Mutating a helical minibinder against ribosomal protein L25

The starting design is an 85-residue minibinder that lays two helices across 50S ribosomal protein L25 from Buchnera aphidicola. Every structure and outcome here is a computer prediction, untested in the laboratory.

Target sequence: MITINASKRNFCGTKNSRKLRLKNYFPSIIYGKKKSSILIQLKQDDILNLFNKNTLTNANFLIIIEDIQINVKLKEIQKHPFKNKFIHIDFVRI

Starting design: SNELEEELEDLLEDFAEVREDARILERFMRRAYRYFREAERDGDPKEAREYERNLRELRRMRRKAMRMLRKLRRQIRQVERKINQ

In silico complex, binder last:
């Protein structure tokens, strides 16, 4: 089981909530199955380390948001074409 | 005058951040719509309905972002007028 620590990303939130959008994070989404989508942000270094240690294609993940654990499957990844960084990752709730 | 310029800079920063939120939401929406169409083509109406539900949620959030941008634009214009007096 591959685990990912994430935090919620408050789209159109207060200025303080937008300050949590640090340079080393990128937006991601968990599409719901019978439940609402969860908009999150992931730390670049955490995901880069996962890719160095694991094959992530078709993998199942456990996403941890504070006290909430969500089983997901990878749906789509977009990396920057020239830099070693992610633009977004789409997950689907299992 | 310096206070007004600082207020304008804060408003412009807020505008840029909400505009980026709207762009990210648009990207999520475009992908959700693609996943919906793929599910329809593959004959999986249950999966298609899930992505359609997700798409509706994302549209609502984008409409909120657009309302915030309109409000910020009005505030920016008000401060700009005060600076130009």
């Amino acid at each position: 089981m591959i685990t990912i620590n994430a935090s919620k990303r408050n789209f159109c939130g207060t200025k303080n909530s937008r300050k949590l959008r640090l340079k080393n994070y990128f937006p991601s989404i968990i599409y719901g199955k019978k439940k609402s989508s969860i908009l999150i942000q992931l730390k670049q270094d955490d995901i880069l380390n996962l890719f160095n240690k694991n094959t992530l294609t078709n993998a199942n993940f456990l996403i941890i948001i504070e006290d909430i654990q969500i089983n997901v499957k990878l749906k789509e990844i977009q990396k920057h074409p020239f830099k070693n960084k992610f633009i977004h990752i789409d997950f689907v709730r299992i | 005058s310096n206070e007004l310029e600082e207020e304008l800079e804060d408003l412009l920063e807020d505008f840029a951040e909400v505009r980026e939120d709207a762009r990210i939401l648009e990207r999520f929406m475009r992908r959700a719509y693609r996943y919906f169409r793929e599910a329809e083509r593959d004959g999986d109406p249950k999966e298609a309905r899930e992505y359609e539900r997700n798409l509706r949620e994302l549209r609502r959030m984008r409409r909120k972002a657009m309302r915030m941008l309109r409000k910020l634009r009005r505030q920016i214009r008000q401060v700009e007028r005060k600076i130009n007096q």

The binder's first helix offers acidic side chains to the target's K15, R18 and R21, then sets F28 and Y35 against its strands. The second helix runs along the target's loop from G32 to S37. Each trial mutates the incumbent, the best design so far.

What happens with R31L, Y51W and E57N? Binder R31 forms a salt bridge with target D90 and a hydrogen bond with H88, while Y51 touches target Y31 and E57 touches target S36 and S37. The combination is predicted to be severely damaging. No reliable binding pose emerges. Leucine cannot make arginine's polar bonds, but any of the mutations could be responsible.

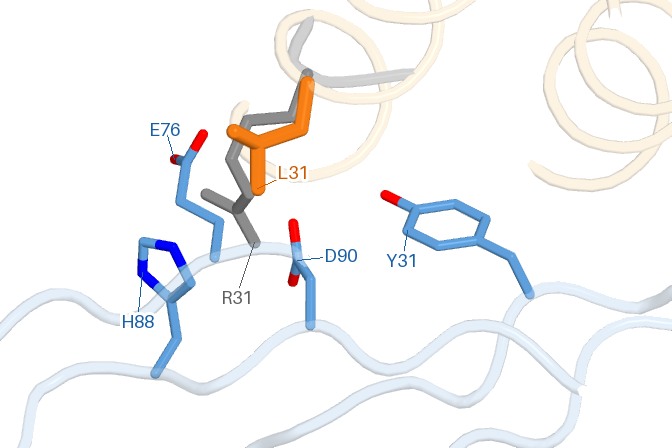
R31L overlaid on the earlier pose near target H88 and D90, with the old side chain gray, the new one orange and target residues blue. Only one of the repeated predictions is pictured each time, with dashes for its possible hydrogen bonds; the discussion ignores those that don't recur across predictions.

How do D14E, N54R and M68Q fare? Binder D14 pairs with target R18, N54 hydrogen-bonds to target S37 and the G32 backbone, and M68 rests on target C12. The variant ranks worse. E14 loses the salt bridge, Q68 has no lasting partner, and R54 bonds to the target's K35 backbone instead. Arginine may be too long to fit this loop as asparagine does.

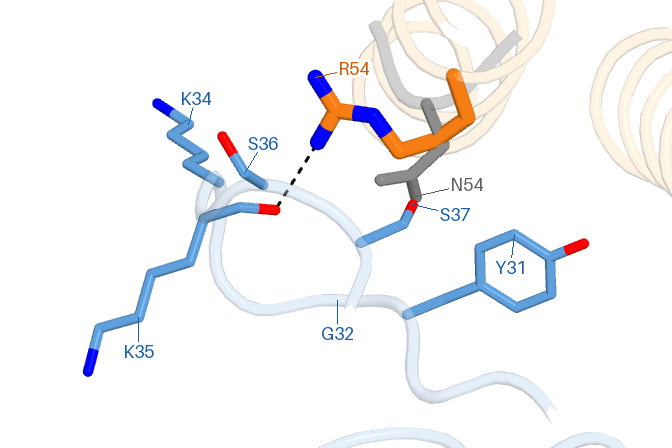
N54R beside target Y31, G32, K35 and S37.

What about D21W, R31H and E57H? Binder D21 touches target F11, the C12 backbone and R21; R31 holds target H88 and D90, and E57 the serine pair. This is a far poorer predicted binder. The model cannot place it with confidence, perhaps because rigid rings replace charged side chains at polar sites.

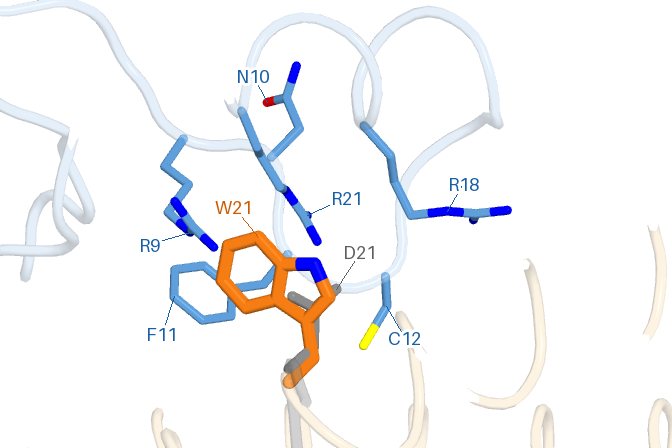
D21W overlaid on the earlier pose near target F11, C12 and R21.

Where do F28P, R31Q and E50Y lead? Binder F28 nestles among target F11, P27, S28, I29 and L39, R31 pairs with target D90, and E50 meets target K33 and K34. The mutations are predicted to destabilize the complex greatly. No dependable pose remains. Proline is a plausible culprit, since it removes the aromatic ring and tends to break helices.

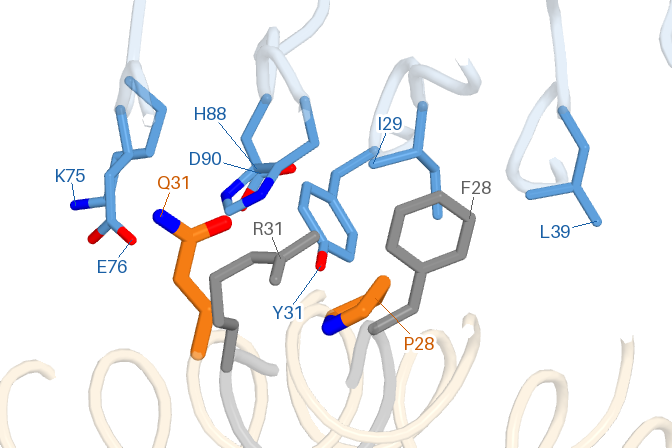
F28P and R31Q overlaid on the earlier pose near target I29, L39, H88 and D90.

What comes of D14I, A32M and E57Q? Binder D14 pairs with target R18, A32 lies against target Y31, and E57 contacts target S36 and S37. The design ranks worse. I14 touches target K15 and R18 without a salt bridge, and Q57 keeps S37 but leaves S36. M32 still meets target Y31, though its bulk may explain why binder F28 and N54 lose contacts with that residue.

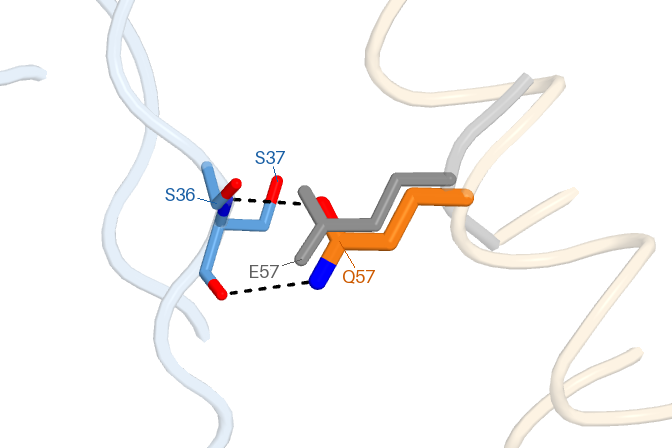
E57Q beside target S36 and S37.

What is the effect of F28W, Y51F and L58W? Binder F28 and L58 both lean on target I29, and Y51 on target Y31. The prediction is that they are heavily damaging. The pose becomes uncertain, possibly because two tryptophans overcrowd the same patch.

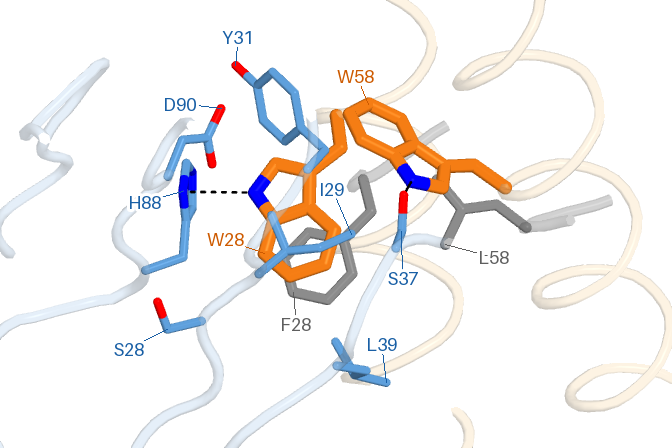
F28W and L58W near target I29, Y31 and L39.

How does the design respond to E50D, R53F and L58I? Binder E50 contacts target K33 and the K34 backbone, R53 grazes target K34, and L58 rests on target I29. The set is predicted to be advantageous, and it becomes the incumbent. D50 now lies against both lysines, F53 packs against target K35, and N54 adds a bond to that residue's backbone, while I58 makes only light contact. Trading a positive charge for a ring probably suits this lysine-rich loop, although no mutation is tested alone.

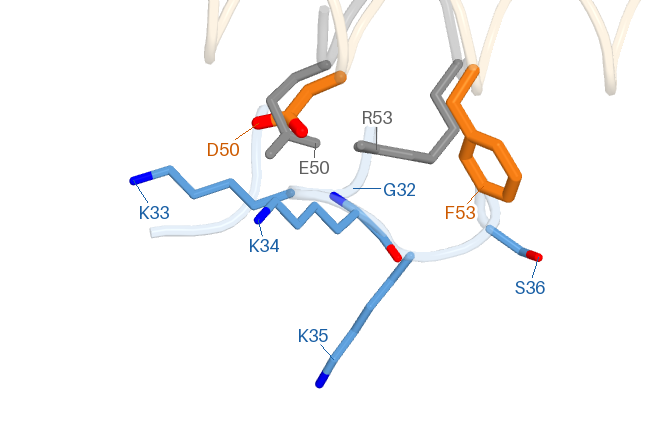
E50D and R53F beside target K33, K34 and K35.

What follows from E13D, D21N and R31N? Binder E13 has no regular partner, D21 pairs with target R21, and R31 with target D90. The result is a poorer predicted binder. N21 hydrogen-bonds to target R9 and the F11 backbone, and N31 to target D90. Both salt bridges vanish, as does the one from binder E17 to target R18, which together may explain the decline.

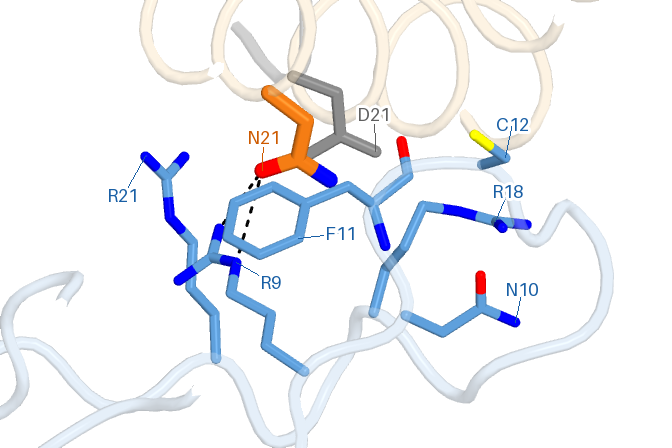
D21N near target R9, F11 and R21.

How do R34S, E57N and M61V compare? Binder R34 forms a salt bridge with target E76, E57 bonds to target S36 and S37, and M61 touches target L39. They rank worse than the incumbent. S34 loses its partner, N57 keeps only S36, and V61 scarcely reaches the target. The shorter side chains seem unable to span these gaps.

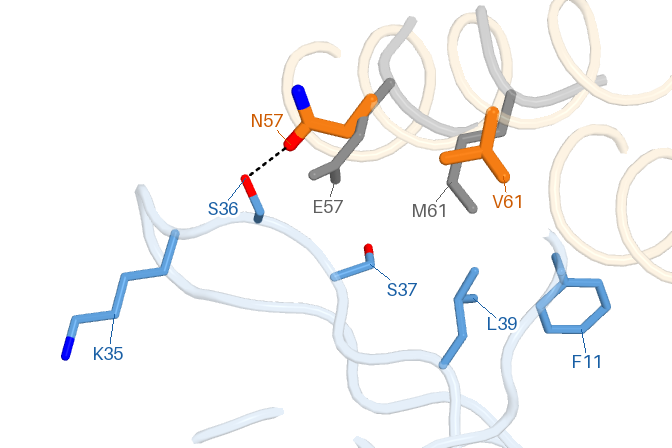
E57N and M61V near target S36, S37 and L39.

What do F28M, Y35D and A65V do? Binder F28 occupies the hydrophobic patch, Y35 packs on target Y31 and K75 and bonds to E76 and D90, and A65 brushes target C12. The complex is predicted to be sharply destabilized. No trustworthy pose is found. Two central rings are gone, and aspartate would likely repel the target's E76 and D90.

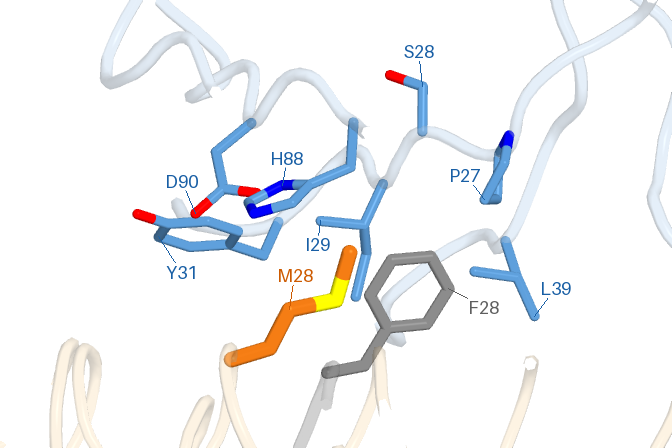
F28M near target P27, I29 and L39.

How might D21E, R31H and M68W turn out? Binder D21 engages target F11, C12 and R21, R31 holds target H88 and D90, and M68 touches target C12. The variant ranks worse. H31 keeps both partners without the salt bridge, and W68 finds no stable contact. E21 switches to target R9, and its extra length may be why binder I24 and L25 lose target F11.

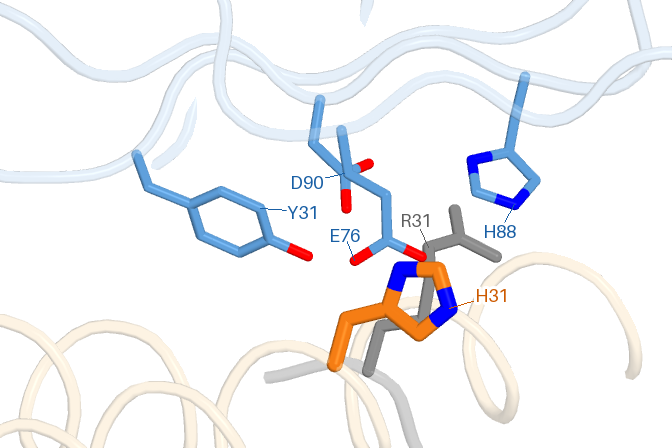
R31H beside target H88 and D90.

What results from L25R, R31K and A32G? Binder L25 covers target F11, R31 pairs with target D90, and A32 touches target Y31. Predicted binding is much poorer. The binder shifts, with R25 moving to target L39 and G32 losing contact. K31 forms salt bridges with target E76 and D90, but these apparently cannot offset the lost nonpolar packing.

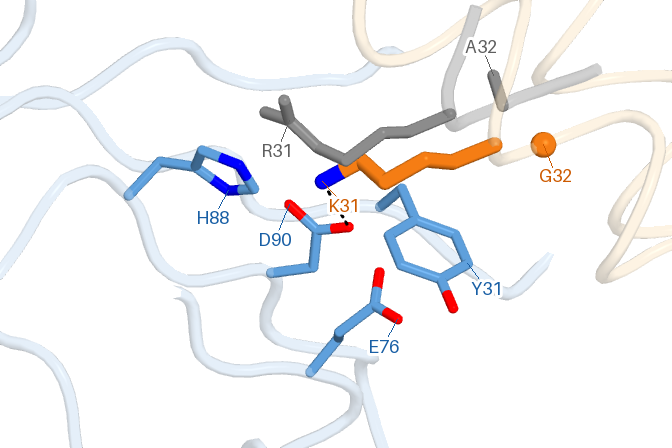
R31K and A32G near target Y31, E76, H88 and D90.

Where do F28T, D50L and F53R leave the design? Binder F28 sits on the target's strands, while D50 and F53 line its K33 to K35 stretch. It ranks far worse. There is no credible pose to inspect. Threonine probably underfills the patch, and the loop's lysines lose an acidic neighbor while gaining a basic one.

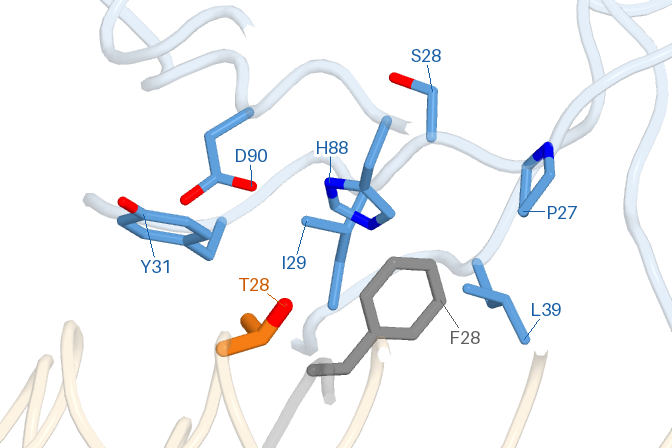
F28T near target P27, I29 and L39.

What should be expected of E17D, E57S and K64Y? Binder E17 pairs with target R18, E57 bonds to target S36 and S37, and K64 touches target C12. These mutations are predicted to be damaging. Y64 adds target F11, but binder I24 and F28 lose it, and S57 no longer hydrogen-bonds to target S36. D17 appears too short for the salt bridge.

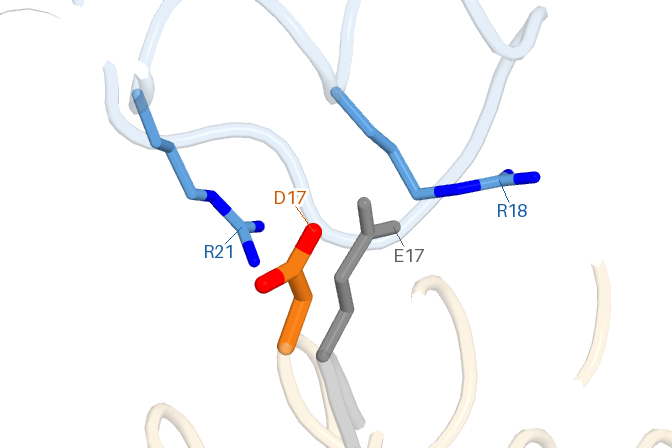
E17D near target R18 and R21.

What happens under R31N, F53R and N54A? Binder R31 holds target H88 and D90, F53 lies on target K35, and N54 hydrogen-bonds along the same loop. The outcome is a poorer predicted binder. N31 bonds to target D90, R53 only skims target K34, and A54 retains just its packing on target Y31. A looser grip on the loop is a likely cause.

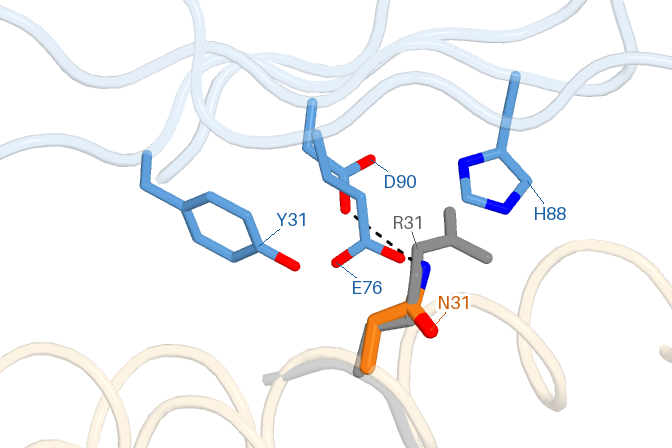
R31N near target H88 and D90.

How do D14N, V18F and A65V rank? Binder D14 pairs with target R18, which V18 grazes, and A65 is just within reach of target C12. They are predicted to be tolerated, with little change, and the incumbent stays. N14 hydrogen-bonds to target R18, F18 packs against it, and V65 reaches target F11. These gains may balance the lost salt bridge and lost contacts with target C12.

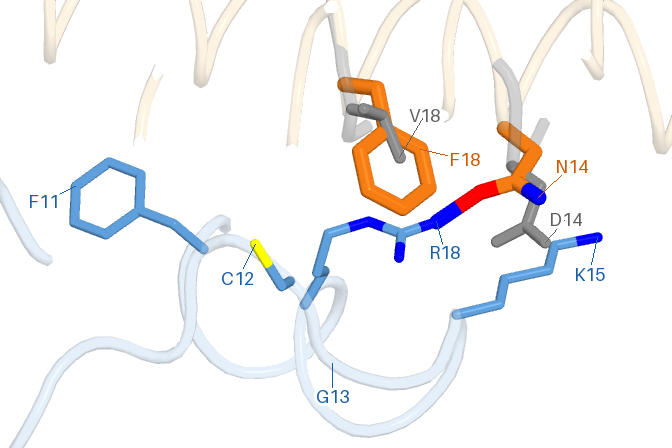
D14N and V18F near target K15 and R18.

What about I24T, R31N and A65V? Binder I24 touches target F11 and P27, R31 holds target H88 and D90, and A65 lightly meets target C12. The trio is predicted to stabilize the complex and becomes the incumbent. T24 keeps the same partners, N31 bonds to target D90, and V65 packs on target F11. Binder R27 picks up target H88, D10 gains target K19, and E17 moves its salt bridge to target R21. R31N and A65V also appear in poorer designs, so the benefit may depend on T24 or on the combination.

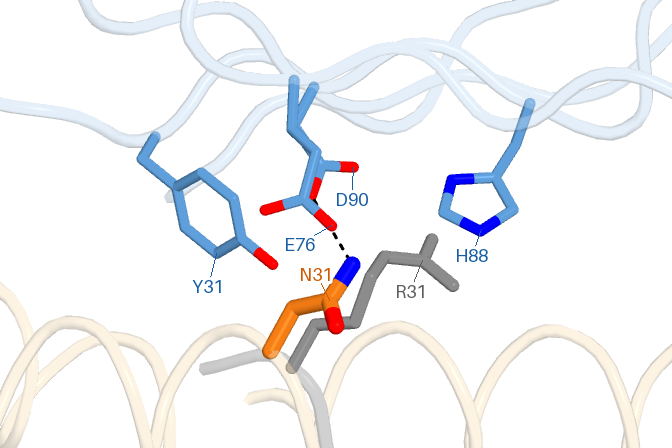
R31N beside target H88 and D90.

What do E9Q, E13D and K46E bring? Binder E9 and E13 have no lasting target contacts, and K46 sits near the like charge of target K34. The variant ranks about level, and the incumbent stays. Q9 and D13 remain unengaged, while E46 forms a salt bridge with target K34. The contacts do not explain why replacing repulsion with attraction brings no clear gain.

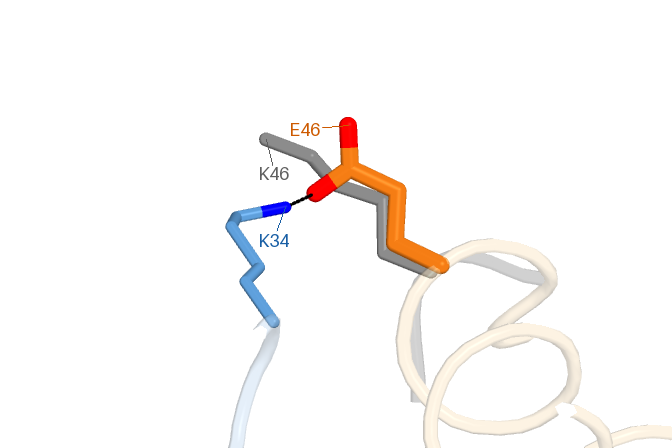
K46E beside target K34.

The best design carries I24T, R31N, E50D, R53F, L58I and A65V. It ranks better than the start, and its interface is predicted with confidence.

Final design: SNELEEELEDLLEDFAEVREDARTLERFMRNAYRYFREAERDGDPKEARDYEFNLREIRRMRRKVMRMLRKLRRQIRQVERKINQ

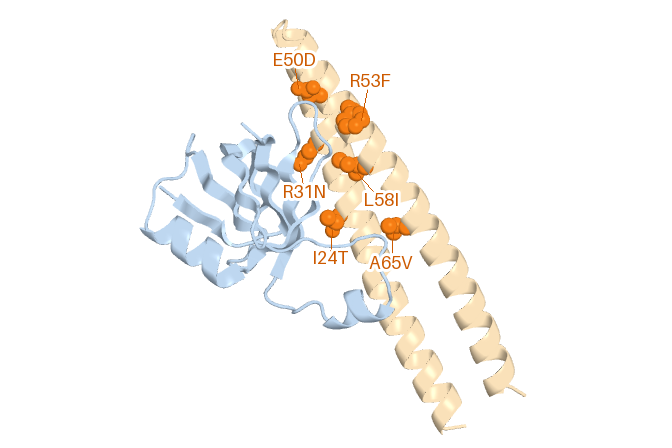
The whole final complex, with the target pale blue, the binder pale orange and the side chains that differ from the start as orange spheres.

Since mutations come in groups, the lessons for single positions are inferences. The predictions favor phenylalanine at binder position 28, on target I29 and L39; every variant replacing it loses a reliable pose. Nearby, they favor Y35 bonding to target E76 and D90, R34 pairing with E76, and small A32 against target Y31. Binder position 31 can reach target D90 with arginine or, in a suitable combination, asparagine.

Toward the target's K15, K19, R18 and R21, the predictions favor acidic binder residues D10, D14, E17 and D21, with nonpolar L25 and V65 on target F11. Along the target's lysine-rich loop, they favor binder D50, aromatic F53, and hydrogen bonds from N54 and E57. They disfavor crowding the hydrophobic patch with tryptophan, putting charge at binder position 25, restoring arginine at 53, and shortening side chains that must reach a polar partner, such as E17, R34 and E57.